A phenylalanine on a helix of the target, a DUF3630 family protein from Fodinibius, sits at the heart of this site. It belongs to a hydrophobic patch that spreads onto neighbouring strands and is bordered by charged residues.

Target sequence: MKNTNTVLIQKDNLCIEQCSCCDNIHLMYQSLLLKFTPESFADFEAALSKLDFENRAITFGDGTDKMLINTPQKEIQLCFTKKEFELLRQSLKEALLMLEVSHILYG

Starting nanobody (VHH): QVQLVESGGGLVRTGGSLRLSCAASGSSSEIWLAKWYRQAPGLQREWIATIYIDGSTEYASSVEGRFTGSRENEETVYLYLNNLEPEDTAVYYCEVWTGDFNDYYWGQGTQVTVSS

Predicted structure:
Amino acid sequence: MKNTNTVLIQKDNLCIEQCSCCDNIHLMYQSLLLKFTPESFADFEAALSKLDFENRAITFGDGTDKMLINTPQKEIQLCFTKKEFELLRQSLKEALLMLEVSHILYG
Amino acid sequence: QVQLVESGGGLVRTGGSLRLSCAASGSSSEIWLAKWYRQAPGLQREWIATIYIDGSTEYASSVEGRFTGSRENEETVYLYLNNLEPEDTAVYYCEVWTGDFNDYYWGQGTQVTVSS
């Protein structure tokens, strides 16, 4: 199977690709597939870079702390442990750098 | 799901000040970032400021030092326009992102007119 998308970052259970057809960005992490325009991807990274996990995390009944991120469906929220949140945030930053390098070299 | 209301525009003299407001309401209406744009007649839309969830801000060079963004609460941001010049005359728009991945919400704009 040929993959026409450009892989920006590949780590563990996290992959970020840019679609060749529309330049949209797909973030695949664990069981999630999140889709962004290039602008909304940059905004997502910027917003997450401003979050403080300890200030926003919620302690669940089992004692674990999770960062919650809303979705358009109010019954569905994404939740991340600190380790998961930091991996996500670092990977978003790296993917943006890869987009910038790609644009300079090829675009 | 989210309704956005911009307000605060008006007519002011050169050197005057205004406060623009951008308020979101509805389900999941916490503002993660708000972008202020303006569009003068016959010109392309110009980004002028971004206000982030932690209250930090970024500005276009054209307005830096004169305009100040602030976050009032989870659902409301302001843009303070100071030392206004005729060149600042435009419709000002607020575009907000509530963490909804691909959806932004826009208001209808608020007119700012600066007379000499």

All structures and outcomes here are computed predictions, with no experimental check. Numbering runs sequentially along each chain and follows no antibody scheme.

That phenylalanine is target F44. Initially, binder W97 and F101 in CDR3 lie against it, while W32 in CDR1 covers target A47, L48, L51 and I69. CDR2 rests around target K50. Salt bridges join binder E30 to target R56, and binder K35 to target E39 and D43. Each candidate is compared with the parent sequence, meaning the best design so far.

## Candidate 1: S28D

S28D in CDR1 leaves predicted binding unchanged. Serine and aspartate both just graze target N70, so the added charge finds no partner. The substitution is not kept.

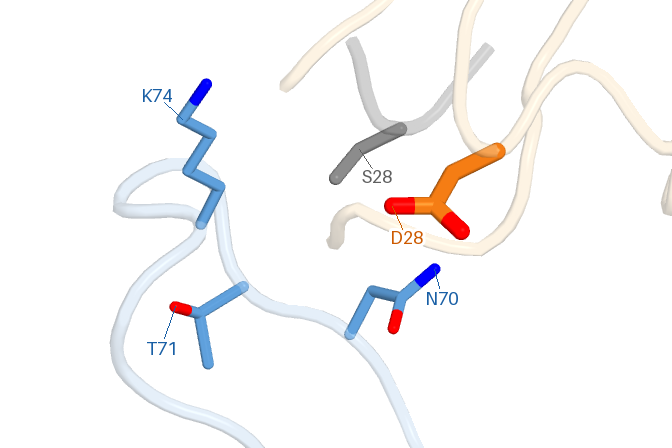
S28D near target N70, T71 and K74, with the old side chain gray, the new one orange and target residues blue. Here and below, any dashes link polar atoms that lie close in one sampled model; the text goes by what most predictions agree on, which may be fewer bonds.

## Candidate 2: S28I

S28I is predicted to be neutral. The isoleucine makes no lasting contact with the target, suggesting a peripheral position. Elsewhere, binder L33 and F101 gain some packing while binder K35 loses its salt bridge to target E39. The parent sequence stays.

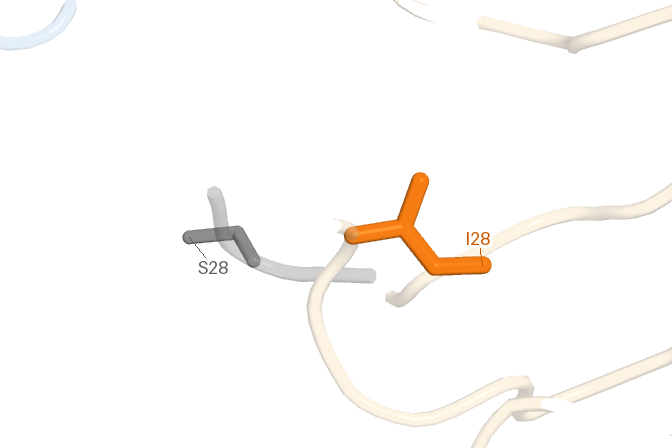
S28I, with the old binder laid onto the new pose and no target residue close enough to draw.

## Candidate 3: E30L and F101N

With E30L in CDR1 and F101N in CDR3, predicted binding is greatly reduced. The nanobody can no longer be placed reliably. Leucine cannot keep the salt bridge to target R56, and a small amide replaces the ring that touched target L34, F36, F44, T71 and L78. Either loss could be responsible, and both substitutions are dropped.

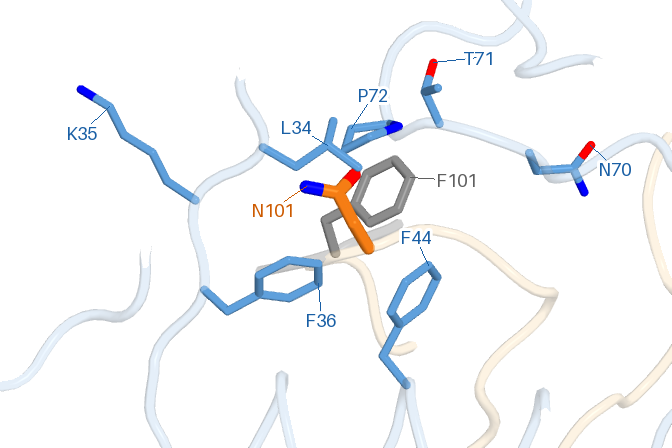
F101N among target residues including L34, F36, F44 and T71.

## Candidate 4: W32M and K35I

Combining W32M and K35I in the binder's CDR1 is predicted to be strongly deleterious. No dependable pose emerges. A flexible methionine replaces the broad ring over the hydrophobic patch, and isoleucine removes the charge that paired with target E39 and D43. Their effects cannot be separated, and neither is kept.

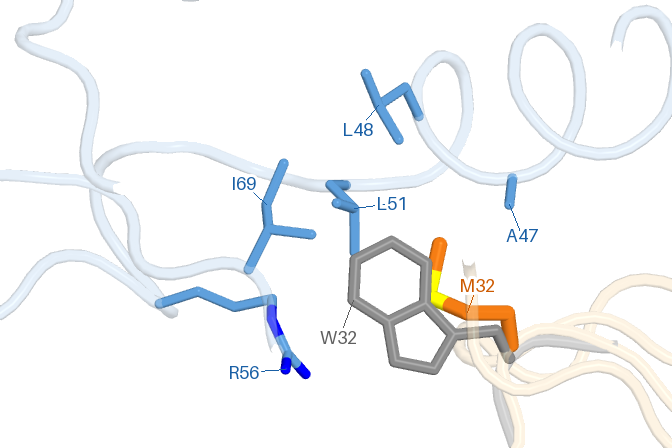
W32M laid onto the earlier design's pose, beside target A47, L48, L51, R56 and I69.

## Candidate 5: E30S and G99L

Predicted binding is unchanged by E30S with G99L. Binder position 30 trades its salt bridge to target R56 for a hydrogen bond to N70, while the new CDR3 leucine reaches target F44. The pose shifts, and binder F101 loses its own contact with F44. Gains and losses may cancel, and the R56 bridge looks dispensable in this setting. The parent sequence stands.

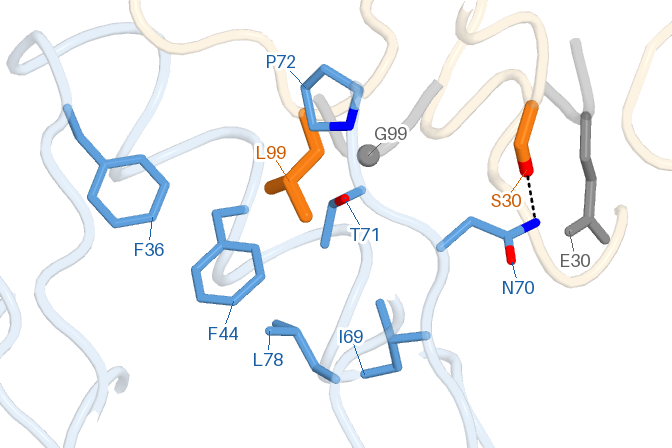
G99L and E30S with target residues including F36, F44, I69 and N70.

## Candidate 6: N102G

N102G in CDR3 is predicted to be neutral. The asparagine touched target F36 and hydrogen-bonded to S40 and the backbone of target K35, and glycine retains none of this. Such bonds may earn little because water satisfies the same groups in the unbound proteins. N102 stays.

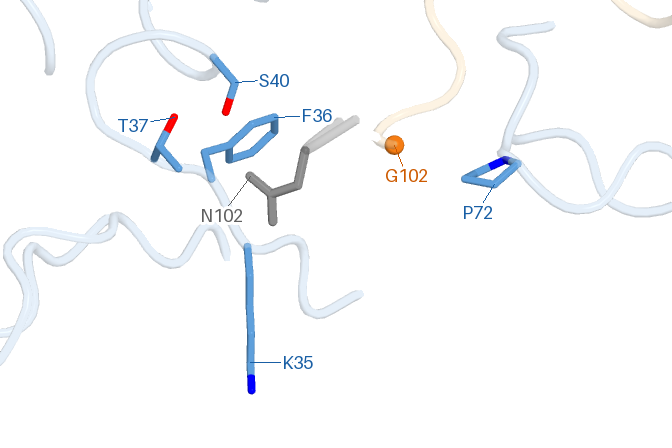
N102G beside target K35, F36, T37, S40 and P72.

## Candidate 7: S28A

S28A makes no appreciable difference to predicted binding. Alanine skims target N70 as serine did, and is not adopted. Position 28 has now tolerated charged, branched and small side chains, as expected at an interface edge.

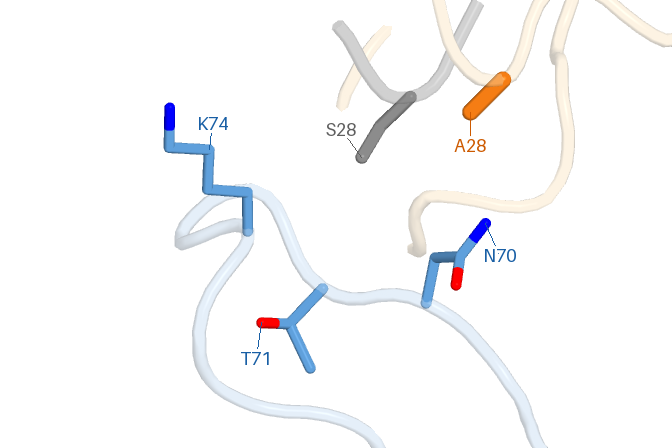
S28A near target N70, T71 and K74.

## Candidate 8: L33V and D54T

L33V in CDR1 with D54T in CDR2 sharply reduces predicted binding. The old residues lay against target D43 and K50 respectively, and the candidate has no trustworthy pose. Losing a negative charge near K50 may hurt, or the beta-branched replacements may disturb the loops. The pair is discarded.

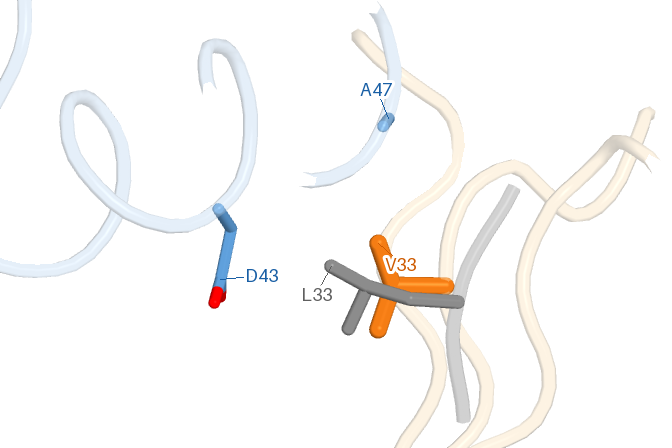
L33V with target D43 and A47.

## Candidate 9: S28I and D100P

Together, S28I and D100P improve predicted binding. In CDR3, the aspartate touched target P72, whereas proline lies against F36 and F44. Binder F101 gives up those rings and reaches target P72, and binder W32 gains contact with F44.

I28 has no steady contact and was neutral alone, so proline is the likely cause. Its nonpolar ring should suit aromatic neighbours better than a carboxylate, and it may stiffen the loop. Both substitutions enter the parent sequence.

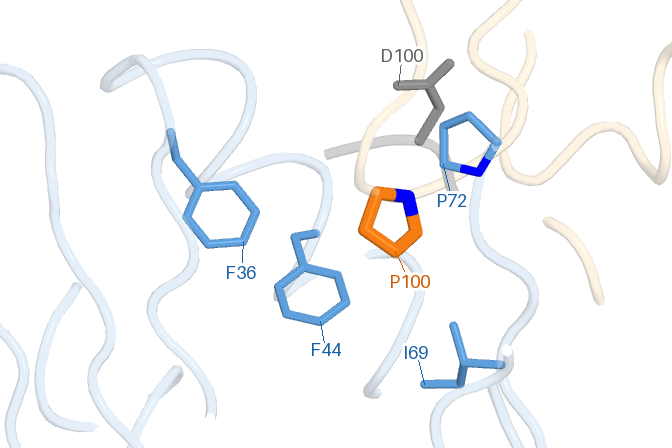
D100P with target F36, F44, I69 and P72.

## Candidate 10: L33Y and Y52E

The pair L33Y and Y52E is predicted to be highly deleterious. With the new pose uncertain, only the old contacts offer clues. A bulky tyrosine at 33 might crowd target D43, while glutamate at 52 removes the CDR2 ring that covered target A46 and K50. Neither is carried forward.

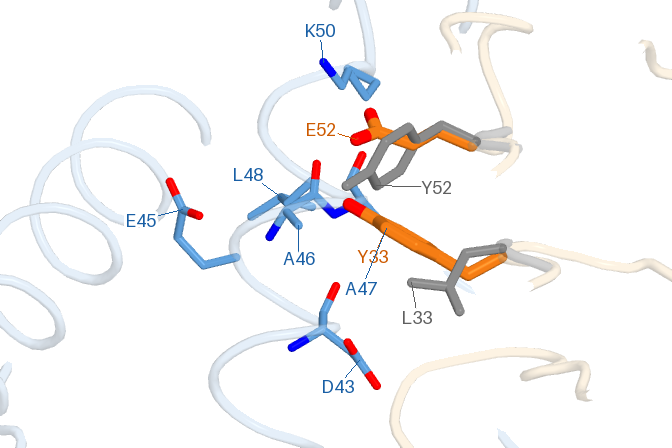
Y52E and L33Y laid onto the earlier design's pose, near target D43, A46, A47 and K50.

## Candidate 11: Y52R and D54E

Predicted binding is reduced when Y52R accompanies D54E. E54 still meets target K50, but R52 only brushes A46 and loses the tyrosine's contact with K50. Binder K35 also loses its salt bridge to target D43. Swapping a ring for a positive charge beside a lysine is a plausible cause, though it is not tested alone. The parent sequence is retained.

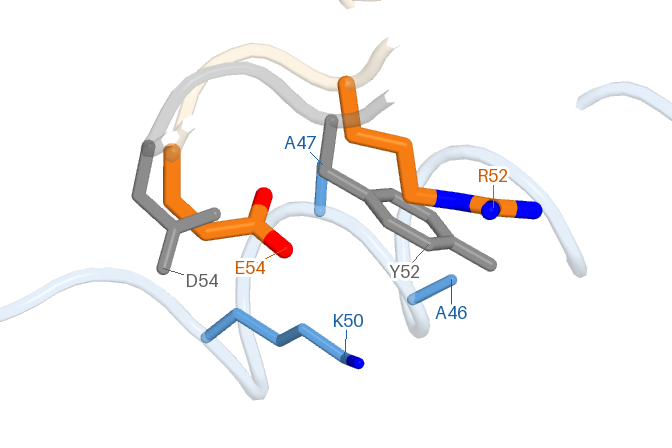
Y52R and D54E beside target A46, A47 and K50.

## Candidate 12: I53D

On its own, I53D in CDR2 greatly reduces predicted binding. The aspartate remains against target L51 and even adds a salt bridge to R56. Stripping water from a carboxylate beside a leucine probably costs more than the bridge returns. I53 stays.

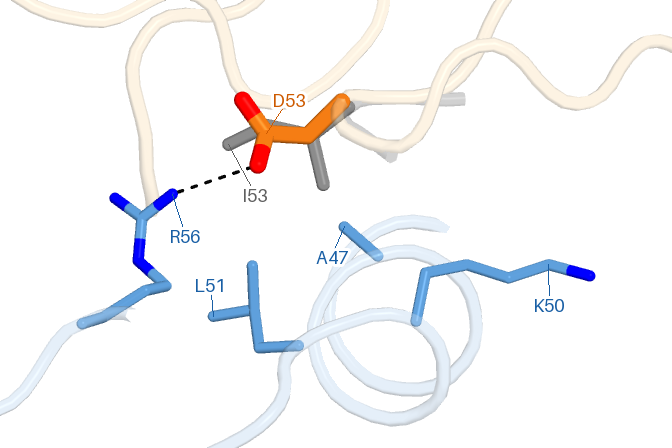
I53D with target A47, K50, L51 and R56.

## Candidate 13: I53P and Y104R

I53P with Y104R is predicted to be severely deleterious. The nanobody has no convincing placement. Proline may distort CDR2 where it meets target L51. In CDR3, arginine might seem suited to target D43, but it replaces a tyrosine that already hydrogen-bonded there and rested on S40. Either could be at fault, and both are dropped.

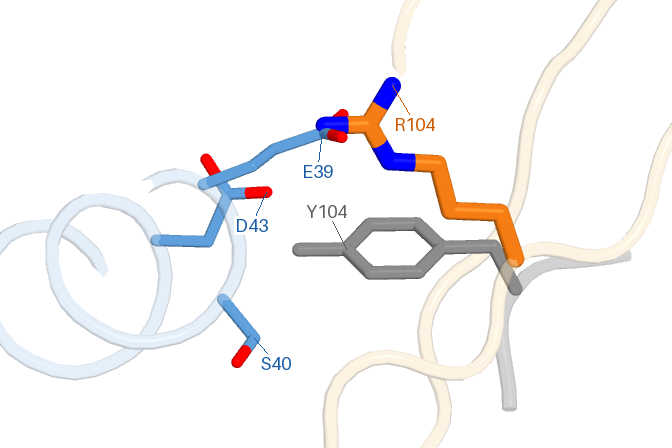
Y104R laid onto the earlier design's pose, beside target E39, S40 and D43.

## Candidate 14: W97F

W97F in CDR3 is predicted to be beneficial. Phenylalanine keeps the contacts with target D43 and F44 and adds S40. In CDR1, S29 gains a hydrogen bond to the backbone of target T71, and E30 gains one to target N70. The smaller ring may let the loops settle more closely, although binder F101 loses target L78. F97 joins the parent sequence.

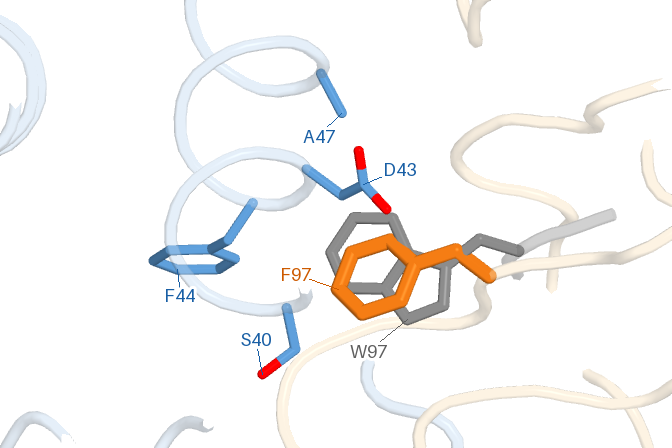
W97F with target S40, D43, F44 and A47.

## Candidate 15: L33A

After L33A, predicted binding is unchanged. Contact with target D43 disappears, while nearby CDR1 contacts rearrange around target T71 and P72. The leucine is retained but seems dispensable. Candidates 8 and 10 may therefore have suffered from their CDR2 substitutions, or from the particular shapes of valine and tyrosine here.

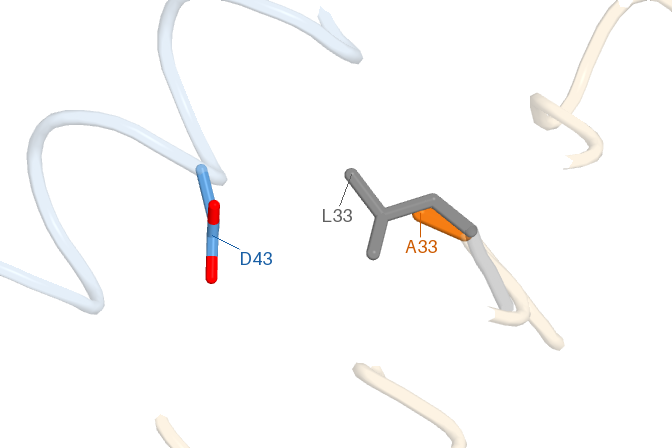
L33A beside target D43.

## Candidate 16: S29P and D54S

S29P plus D54S leaves predicted binding much reduced. No reliable pose is found. Proline removes the hydroxyl and amide hydrogen of a serine that bonded to the backbone of target T71 and touched K74, while D54S removes the charge beside target K50. Every candidate altering D54 has lost ground, but always with a second substitution present. Neither is kept.

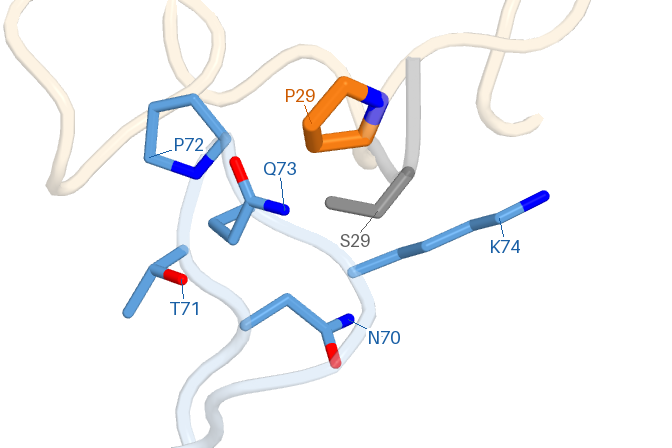
S29P laid onto the earlier design's pose, along target N70 through K74.

## Candidate 17: W32F and F101T

Predicted binding is improved by W32F with F101T. F32 preserves the contacts with target F44, A47, L48 and I69, and adds N70. T101 leaves target T71 and P72 to lie along the strand at L34, K35 and F36. It hydrogen-bonds to the backbone of target K35 and, through its own backbone, to S40.

With binder P100 covering the target's aromatic rings, a small polar residue may fit this strand well, though neither substitution can be credited alone. Both pass into the parent sequence.

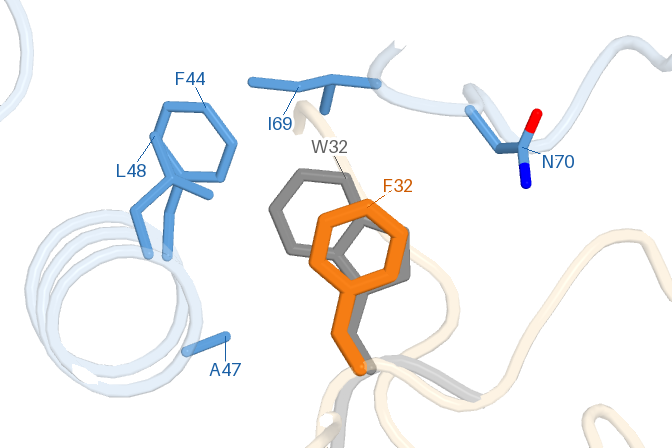
W32F with target F44, A47, L48, I69 and N70.

## Candidate 18: T98F

T98F in CDR3 is predicted to be deleterious. Threonine only grazed target T71 and P72, and the new ring rests against P72. However, binder S29 loses P72, binder S27 loses its hydrogen bond to target K74, and binder P100 loses target F36. The extra bulk seems to displace useful contacts despite gains elsewhere, and T98 stays.

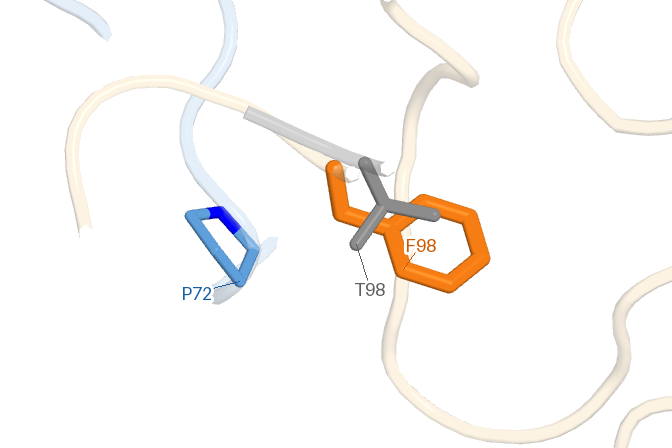
T98F beside target P72.

## What the predictions favor

The best design is candidate 17, carrying S28I, W32F, W97F, D100P and F101T. Its predicted binding is greatly improved over the start, and its interface is modelled with confidence.

Final sequence: QVQLVESGGGLVRTGGSLRLSCAASGSISEIFLAKWYRQAPGLQREWIATIYIDGSTEYASSVEGRFTGSRENEETVYLYLNNLEPEDTAVYYCEVFTGPTNDYYWGQGTQVTVSS

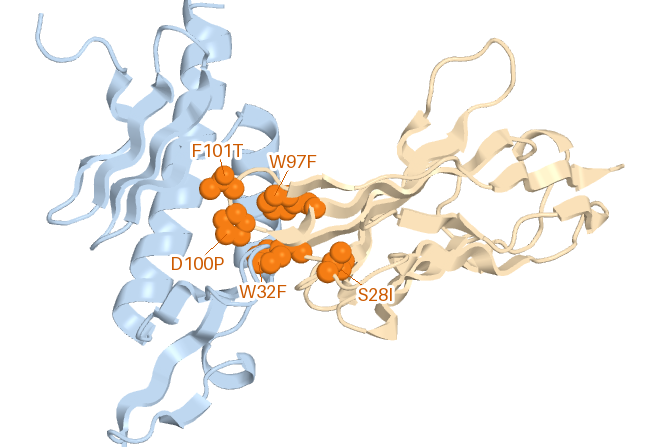
The final complex, with the target pale blue, the binder pale orange and side chains that differ from the start as orange spheres.

The predictions favor compact hydrophobic side chains around target F44: phenylalanines at binder positions 32 and 97, and proline at 100. Alongside these, threonine at 101 can hydrogen-bond to the target's strand. In CDR2, they favor a nonpolar residue at 53 against target L51 and, less certainly, tyrosine at 52 and aspartate at 54 beside target K50.

At the rim, binder K35 and Y104 meet target D43, and binder S29 bonds to the backbone of target T71. These look worth keeping, although the evidence comes only from paired substitutions. Binder position 28 is permissive, and positions 33 and 102 tolerate trimming.

The clearest things to avoid are a negative charge at binder position 53, even one that forms a salt bridge, and a bulky ring at 98. In both cases a new contact comes with reduced predicted binding, so a side chain is best judged by how it fits its whole neighbourhood.